Substitutions in an antibody Fv against a SnoaL-like domain-containing protein

The target is a SnoaL-like domain-containing protein, or possibly one domain of it, with this sequence: MTQHLTIAQTYLAAWNEEDNERRRHLVGQAWAENTRYVDPLMQGEGQQGIAAMIEAARQKFPGYRFVLAGTPDGHGNFTRFSWRLISPDGDDVAGGTDVVSLNTEGRIDNVVGFLDGAVS

The binder is an antibody Fv, which starts as: VH: QVQLVQSGAEVKKPGASVKVSCKASGYNFLLYAIHWVRQAPGQGLEWVGWIFPLFRRPFYAQKFRGRVTMTRDTSISTAYMELSRLRSDDTAVYYCARAKLFNIGGSDYFDPWGRGTLVTVSS VL: QAVLTQPPSVSGAPGQRVTISCTGSSSNNFERNYVHWYQQLPGTAPKLLIYENNKRPSGVPDRFSGSKSGTSASLAITGLQAEDEADYYCQSDDRSLNAEVFGGGTQLTVL

In silico complex, binder last:
Amino acid sequence: MTQHLTIAQTYLAAWNEEDNERRRHLVGQAWAENTRYVDPLMQGEGQQGIAAMIEAARQKFPGYRFVLAGTPDGHGNFTRFSWRLISPDGDDVAGGTDVVSLNTEGRIDNVVGFLDGAVS
Amino acid sequence: QVQLVQSGAEVKKPGASVKVSCKASGYNFLLYAIHWVRQAPGQGLEWVGWIFPLFRRPFYAQKFRGRVTMTRDTSISTAYMELSRLRSDDTAVYYCARAKLFNIGGSDYFDPWGRGTLVTVSS
Amino acid sequence: QAVLTQPPSVSGAPGQRVTISCTGSSSNNFERNYVHWYQQLPGTAPKLLIYENNKRPSGVPDRFSGSKSGTSASLAITGLQAEDEADYYCQSDDRSLNAEVFGGGTQLTVL
Repeated sequence: MTQHLTIAQTYLAAWNEEDNERRRHLVGQAWAENTRYVDPLMQGEGQQGIAAMIEAARQKFPGYRFVLAGTPDGHGNFTRFSWRLISPDGDDVAGGTDVVSLNTEGRIDNVVGFLDGAVS
Repeated sequence: QVQLVQSGAEVKKPGASVKVSCKASGYNFLLYAIHWVRQAPGQGLEWVGWIFPLFRRPFYAQKFRGRVTMTRDTSISTAYMELSRLRSDDTAVYYCARAKLFNIGGSDYFDPWGRGTLVTVSS
Repeated sequence: QAVLTQPPSVSGAPGQRVTISCTGSSSNNFERNYVHWYQQLPGTAPKLLIYENNKRPSGVPDRFSGSKSGTSASLAITGLQAEDEADYYCQSDDRSLNAEVFGGGTQLTVL
């Protein structure tokens, strides 16, 4: 399993975790304390901000899953990967691409997200 | 200026369908949800459902599942609500309203609203 | 029955203060959700009046204010004016139904 694949899977596991307590634990383990997230729809700062942001998304789309699309890649401390959002009945309803960076401790310290079809 | 412009009033017979349009301007249509809310004469507001334009899967209030379909055409920044098998108690003004998809810490609020589309169902 | 309860009507004289209540239940997680308020003038669409319990959009006078405590929210209107005669709705999220819910509405009459 490549480093980029491991990073992508760790990231998506937090987004797919339905239990708030387990999600906060996952974020506490894998994100930096001063982490930042931004995409066209929302943003978050710090581990608490990331957890709150994901919780809002989980509440809005109960039972939806983020599944990895294609092969993650990257260079240096950056990992890029794409994902699909799958409804509880199996429909592919959305997709995007995230760029994740790690700090020197190997924790996620910055994420920039892009949504398919969101043009500026 | 953010605007939602709705299609004109419609008169329908029971059993028919109606499709109401809601054209958005002044903001990025793709990044906000559109909700549909109706109001029968002399009655309060009733939530029908919502759609997020980048997602093609809407969510419907339980009362309307099986009769309502919400769609959108991103090329013209327009959302649609279609209600089938109309009954006389579907007579109402149908509003579209914009909301953020996510509001951290709570429920979404609606701003702005369209002016409404009167749908009259009579034999 | 995820219903937000409002009094059906309230009234007041010009210059007075009125309040409109909006009561939810613990089974709908009302305590944890924001409450929003809308003003509907006769013959018009609703308009956002108060959002996130107590915030005013640009253009809404500060004589309109909102508050929330536990399962109850309140809209207060001070310095009542004739143009305030309208219907007022509270709105919140019902997390268990993944749905938006409105109160039954309150008709304000200015005497």

The site on the target combines helix residues (A52, A56, A57, Q59, K60), strand residues (M42, L85, V93, A94, L115) and loop residues (P40, L41, F61, Y64 and D116 through V119). Numbering runs sequentially along each chain and follows no antibody scheme. All the structures and binding outcomes here are computed, and none has been measured.

In the starting model, heavy-chain L31 and F52 lie against target L41, heavy-chain L54 covers target L115, G117 and A118, and CDR-H3 reaches across to the helix. Each mutant is compared with the parent sequence, meaning the best design up to that point.

The first mutant, heavy-chain F55->K + heavy-chain R57->E + light-chain R95->S, scores far below the parent sequence. In the parent, heavy-chain F55 rests on target F61 and A94, heavy-chain R57 forms salt bridges with target D89 and D91, and light-chain R95 leans on target Q59. The mutant cannot be placed reliably on the target, so its contacts are unknown. A lysine on a hydrophobic patch and a glutamate facing aspartates are both plausible liabilities, but their effects cannot be separated.

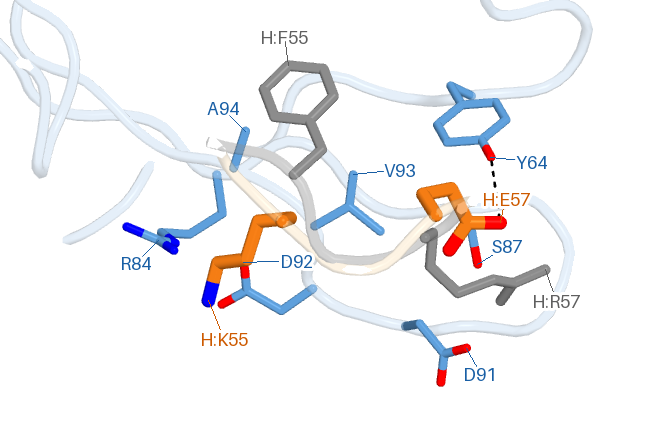
Heavy-chain F55->K + R57->E, with old side chains in gray, new ones in orange and target residues, including S87, D91, V93 and A94, in blue. Each close-up shows one of several predicted models, with close polar atoms joined by dashes; a bond that most other predictions lack is treated as absent in the text.

With heavy-chain F102->G, predicted binding is much weaker. This CDR-H3 phenylalanine sits among target L41, M42, A56, A57, K60 and F61, whereas glycine only grazes L41 and M42. Other contacts go too, including that of heavy-chain L101 with target F61. The likely reading is that the ring fills a largely hydrophobic hollow and steadies the surrounding interface.

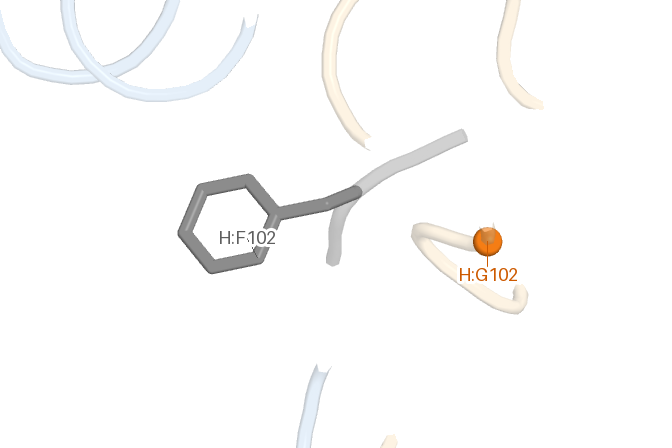
Heavy-chain F102->G, with the old binder laid onto the new pose and no target residue near enough to draw.

Heavy-chain L30->N + K100->I + N103->V scores about level with the parent sequence and is not kept. Position 30, in CDR-H1, only skims the target loop around G117 and V119 with either side chain. The two CDR-H3 positions make no lasting contact before or after, so their added hydrophobic surface apparently finds nothing on the target to cover.

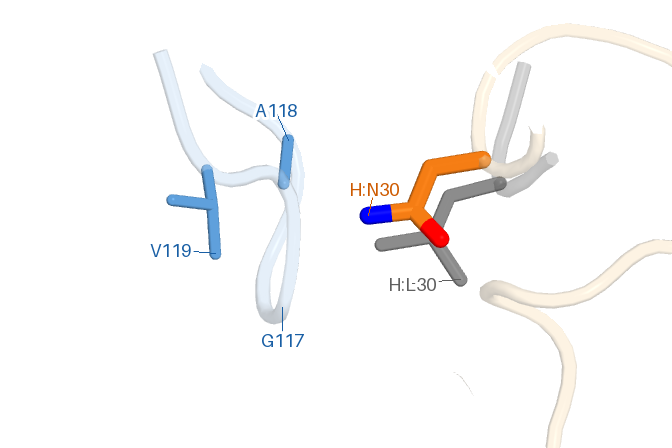
Heavy-chain L30->N beside target G117, A118 and V119.

Heavy-chain R56->G + heavy-chain I104->P + light-chain D93->Y is predicted to bind more tightly, and becomes the parent sequence. The new CDR-L3 tyrosine lies against target Q59, which the aspartate did not engage, and the backbone of heavy-chain G106 gains a hydrogen bond to the same glutamine. Meanwhile the proline gives up the isoleucine's contact with target M53, heavy-chain R57 loses its hydrogen bond to target S87, and position 56 stays off the target. The gains around Q59 may outweigh those losses, though no single substitution can take the credit.

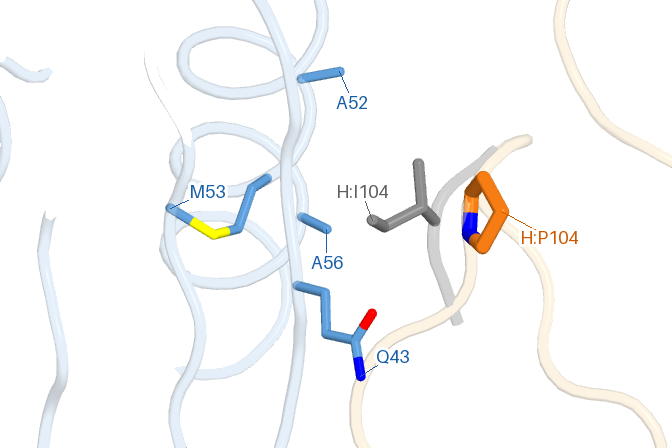
Heavy-chain I104->P near target Q43, A52, M53 and A56.

On its own, heavy-chain R57->V scores above the parent sequence and is carried forward. The CDR-H2 arginine has a salt bridge with target D91 and touches V93. Valine gives up the bridge, keeps V93 and adds target F61, while the backbone of heavy-chain L101 gains a hydrogen bond to target K60. Exposed salt bridges often contribute little because water competes for both charges, so a compact nonpolar side chain probably suits this spot better.

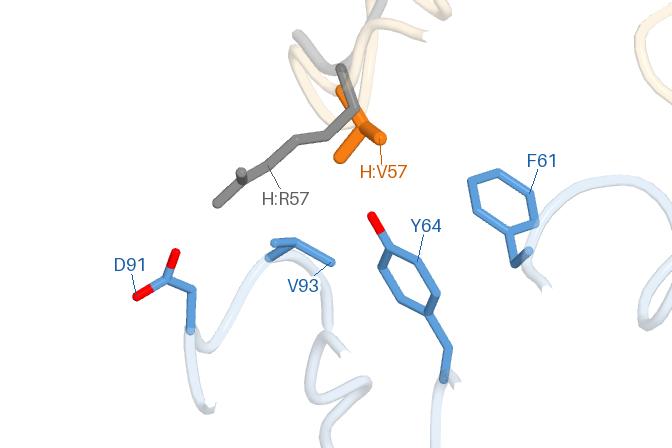
Heavy-chain R57->V among target F61, Y64, D91 and V93.

Heavy-chain L30->Y + heavy-chain F102->W + light-chain E100->N is predicted to diminish binding sharply. Tryptophan retains target M42 and A56 but loses the phenylalanine's hold on L41, A57, K60 and F61, and the hydrogen bond from heavy-chain G106 to target Q59 disappears. Position 30 stays marginal, and light-chain position 100 loses a faint contact with target K60. The larger ring may not fit the hollow, although the other substitutions could share the blame.

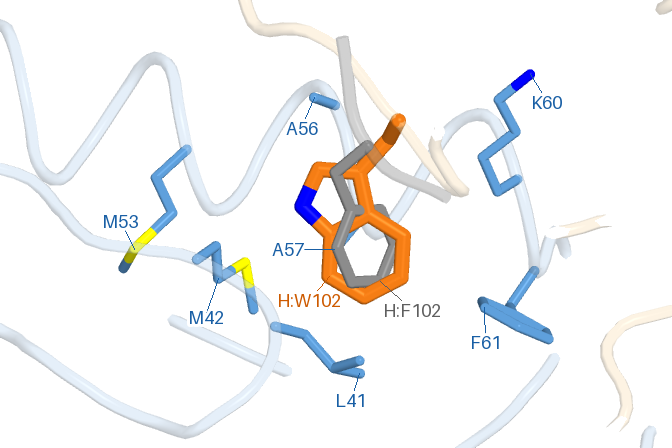
Heavy-chain F102->W with target L41, M42, M53, A56, A57, K60 and F61.

Light-chain R95->H leaves predicted binding essentially unchanged, and the parent sequence stays. The arginine brushes target E55 and Q59, and the histidine brushes only Q59. Such glancing contacts from CDR-L3 seem to count for little.

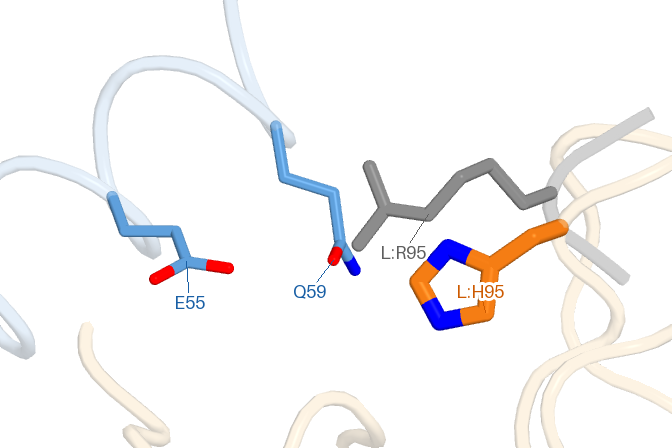
Light-chain R95->H next to target E55 and Q59.

For heavy-chain F102->P + heavy-chain G106->R + light-chain Y93->N, predicted binding is far weaker. Of the target residues around the phenylalanine, proline keeps only K60. Position 106 loses its backbone hydrogen bond to target Q59, and the light-chain asparagine hardly reaches that residue. Heavy-chain L101 also trades its contacts with target K60 and F61 for L41. Both the hollow and the grip on Q59 are disturbed, and either could account for the drop.

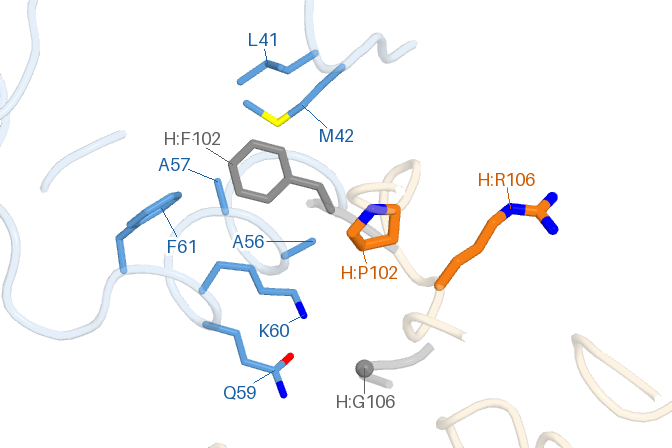
Heavy-chain F102->P + G106->R with target L41, M42, A56, A57, Q59, K60 and F61.

Light-chain S96->N scores about the same as the parent sequence and is set aside. Neither side chain at this CDR-L3 position has a stable contact with the target, so one small polar residue presumably serves as well as another.

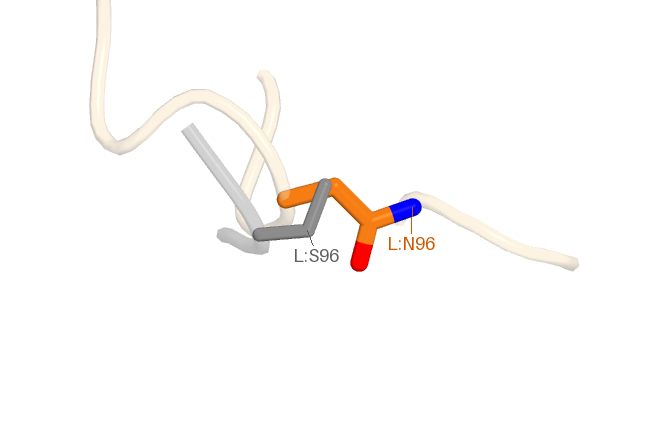
Light-chain S96->N, with no target residue close enough to show.

Light-chain N98->L makes no clear difference to predicted binding and is not retained. This position is also out of steady contact before and after, leaving the leucine no evident target surface to bury.

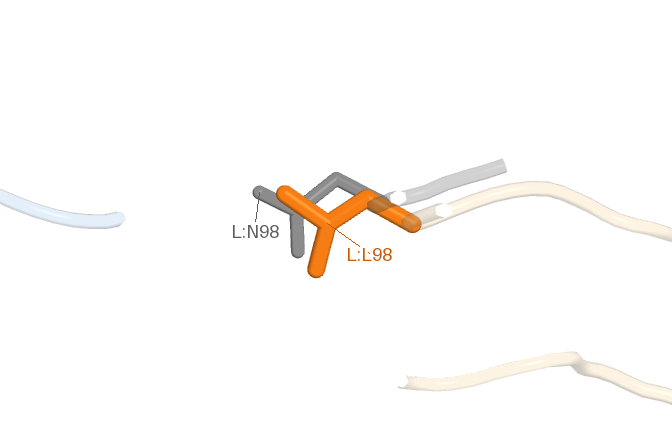
Light-chain N98->L, with no target residue within drawing range.

Heavy-chain F102->L + heavy-chain G105->L + light-chain N33->K scores on a par with the parent sequence, which stays in place. Leucine at 102 holds target M42, A57 and K60, a smaller footprint than the ring's, and the other two positions remain off the target. Light-chain E100 gains a salt bridge with target K60 as heavy-chain L101 loses its hydrogen bond there. Set beside the glycine, proline and tryptophan mutants, this suggests that a medium-sized hydrophobic residue can serve at 102, though the accompanying changes might mask a cost.

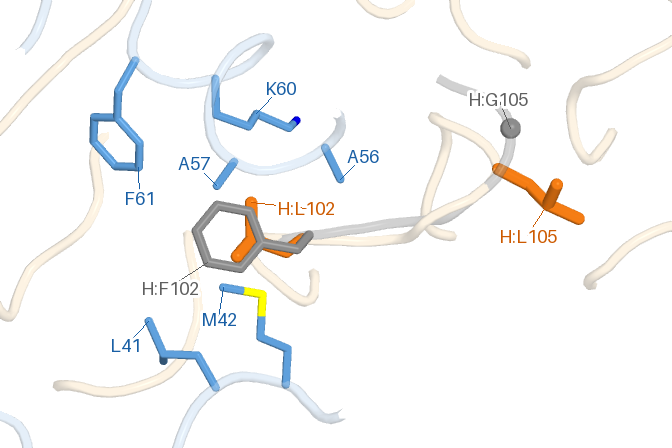
Heavy-chain F102->L + G105->L with target L41, M42, A56, A57, K60 and F61.

The heavy-chain D108->Y mutant is predicted to bind much more weakly. The CDR-H3 aspartate forms a salt bridge with target K60, while tyrosine finds no lasting partner. The backbone hydrogen bonds from heavy-chain L101 and G106 to target K60 and Q59 vanish too, and a new bridge between light-chain R95 and target E55 does not compensate. Unlike the bridge at position 57, this charge pair appears to organize its surroundings, perhaps by holding the lysine and CDR-H3 in register.

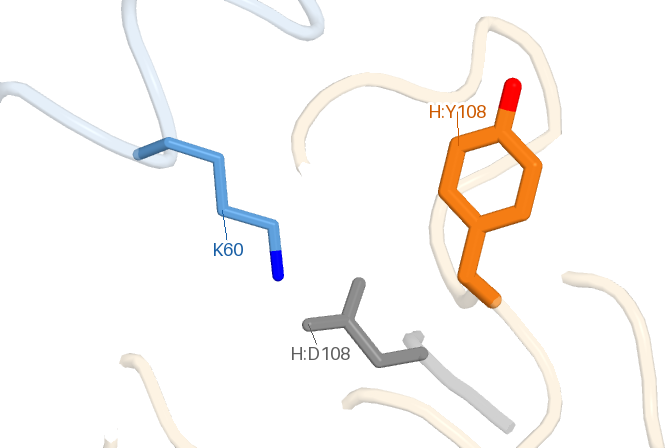
Heavy-chain D108->Y and target K60.

Heavy-chain F55->L scores below the parent sequence. Leucine still meets target F61 and A94 but no longer reaches L85. Nearby, heavy-chain W50 loses target F61 and heavy-chain V57 loses target V93. Hydrophobicity alone seems insufficient here, and the ring's reach probably helps seat the rest of CDR-H2.

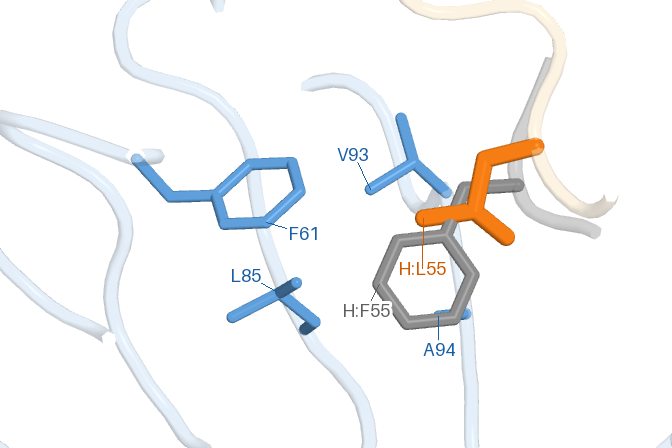
Heavy-chain F55->L among target F61, L85, V93 and A94.

Light-chain N33->T + R95->H + L97->S is predicted to boost binding and is adopted. Positions 33 and 97 have no steady target contact in either form, and the histidine only grazes target Q59. R95->H alone was neutral, which points to the other substitutions or to the combination, but the contacts do not explain the gain.

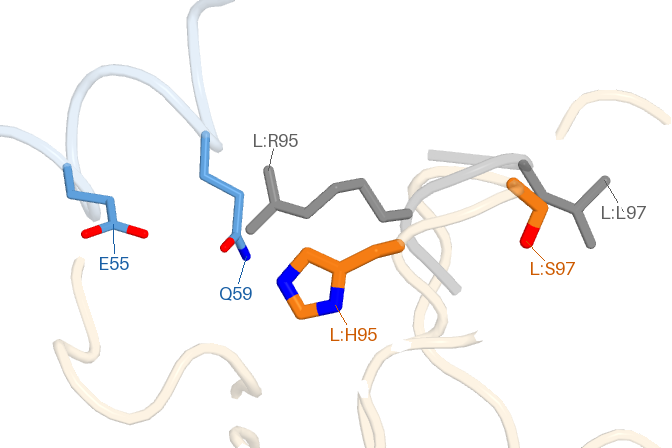
Light-chain R95->H + L97->S with target E55 and Q59.

That mutant is the best design overall, scoring far above the start with a confidently predicted interface. It carries heavy-chain R56->G + R57->V + I104->P and light-chain N33->T + D93->Y + R95->H + L97->S.

Its sequence is: VH: QVQLVQSGAEVKKPGASVKVSCKASGYNFLLYAIHWVRQAPGQGLEWVGWIFPLFGVPFYAQKFRGRVTMTRDTSISTAYMELSRLRSDDTAVYYCARAKLFNPGGSDYFDPWGRGTLVTVSS VL: QAVLTQPPSVSGAPGQRVTISCTGSSSNNFERTYVHWYQQLPGTAPKLLIYENNKRPSGVPDRFSGSKSGTSASLAITGLQAEDEADYYCQSYDHSSNAEVFGGGTQLTVL

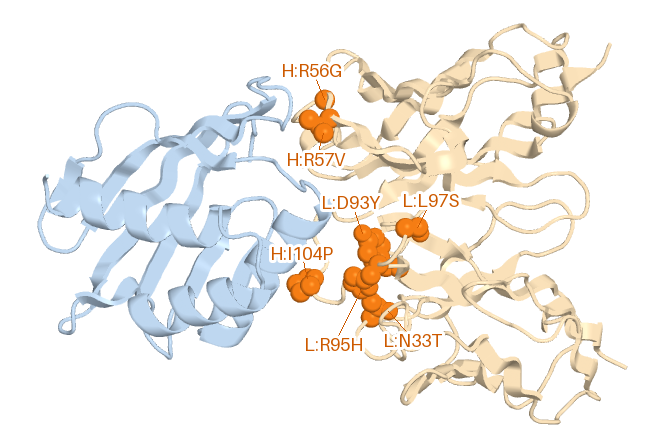
The whole final complex, with the target in pale blue, the binder in pale orange and side chains that differ from the start as orange spheres.

Against this target, the predictions favor a hydrophobic heavy-chain surface over target L41, M42, F61 and the nearby strands. That means phenylalanine at heavy-chain 102, with leucine a possible alternative, phenylalanine over leucine at 55, and valine over arginine at 57. Heavy-chain L31, W50, F52 and L54 complete that surface, though none was varied.

At the target helix, they favor aspartate at heavy-chain 108 paired with target K60, and backbone hydrogen bonds from heavy-chain L101 and G106 to target K60 and Q59. Tyrosine at light-chain 93 also looks useful against Q59, although it was only changed alongside other residues. They argue against glycine at heavy-chain 102 and against losing the acid at 108. With less certainty, they also disfavor proline or tryptophan at 102, and lysine at 55 combined with glutamate at 57.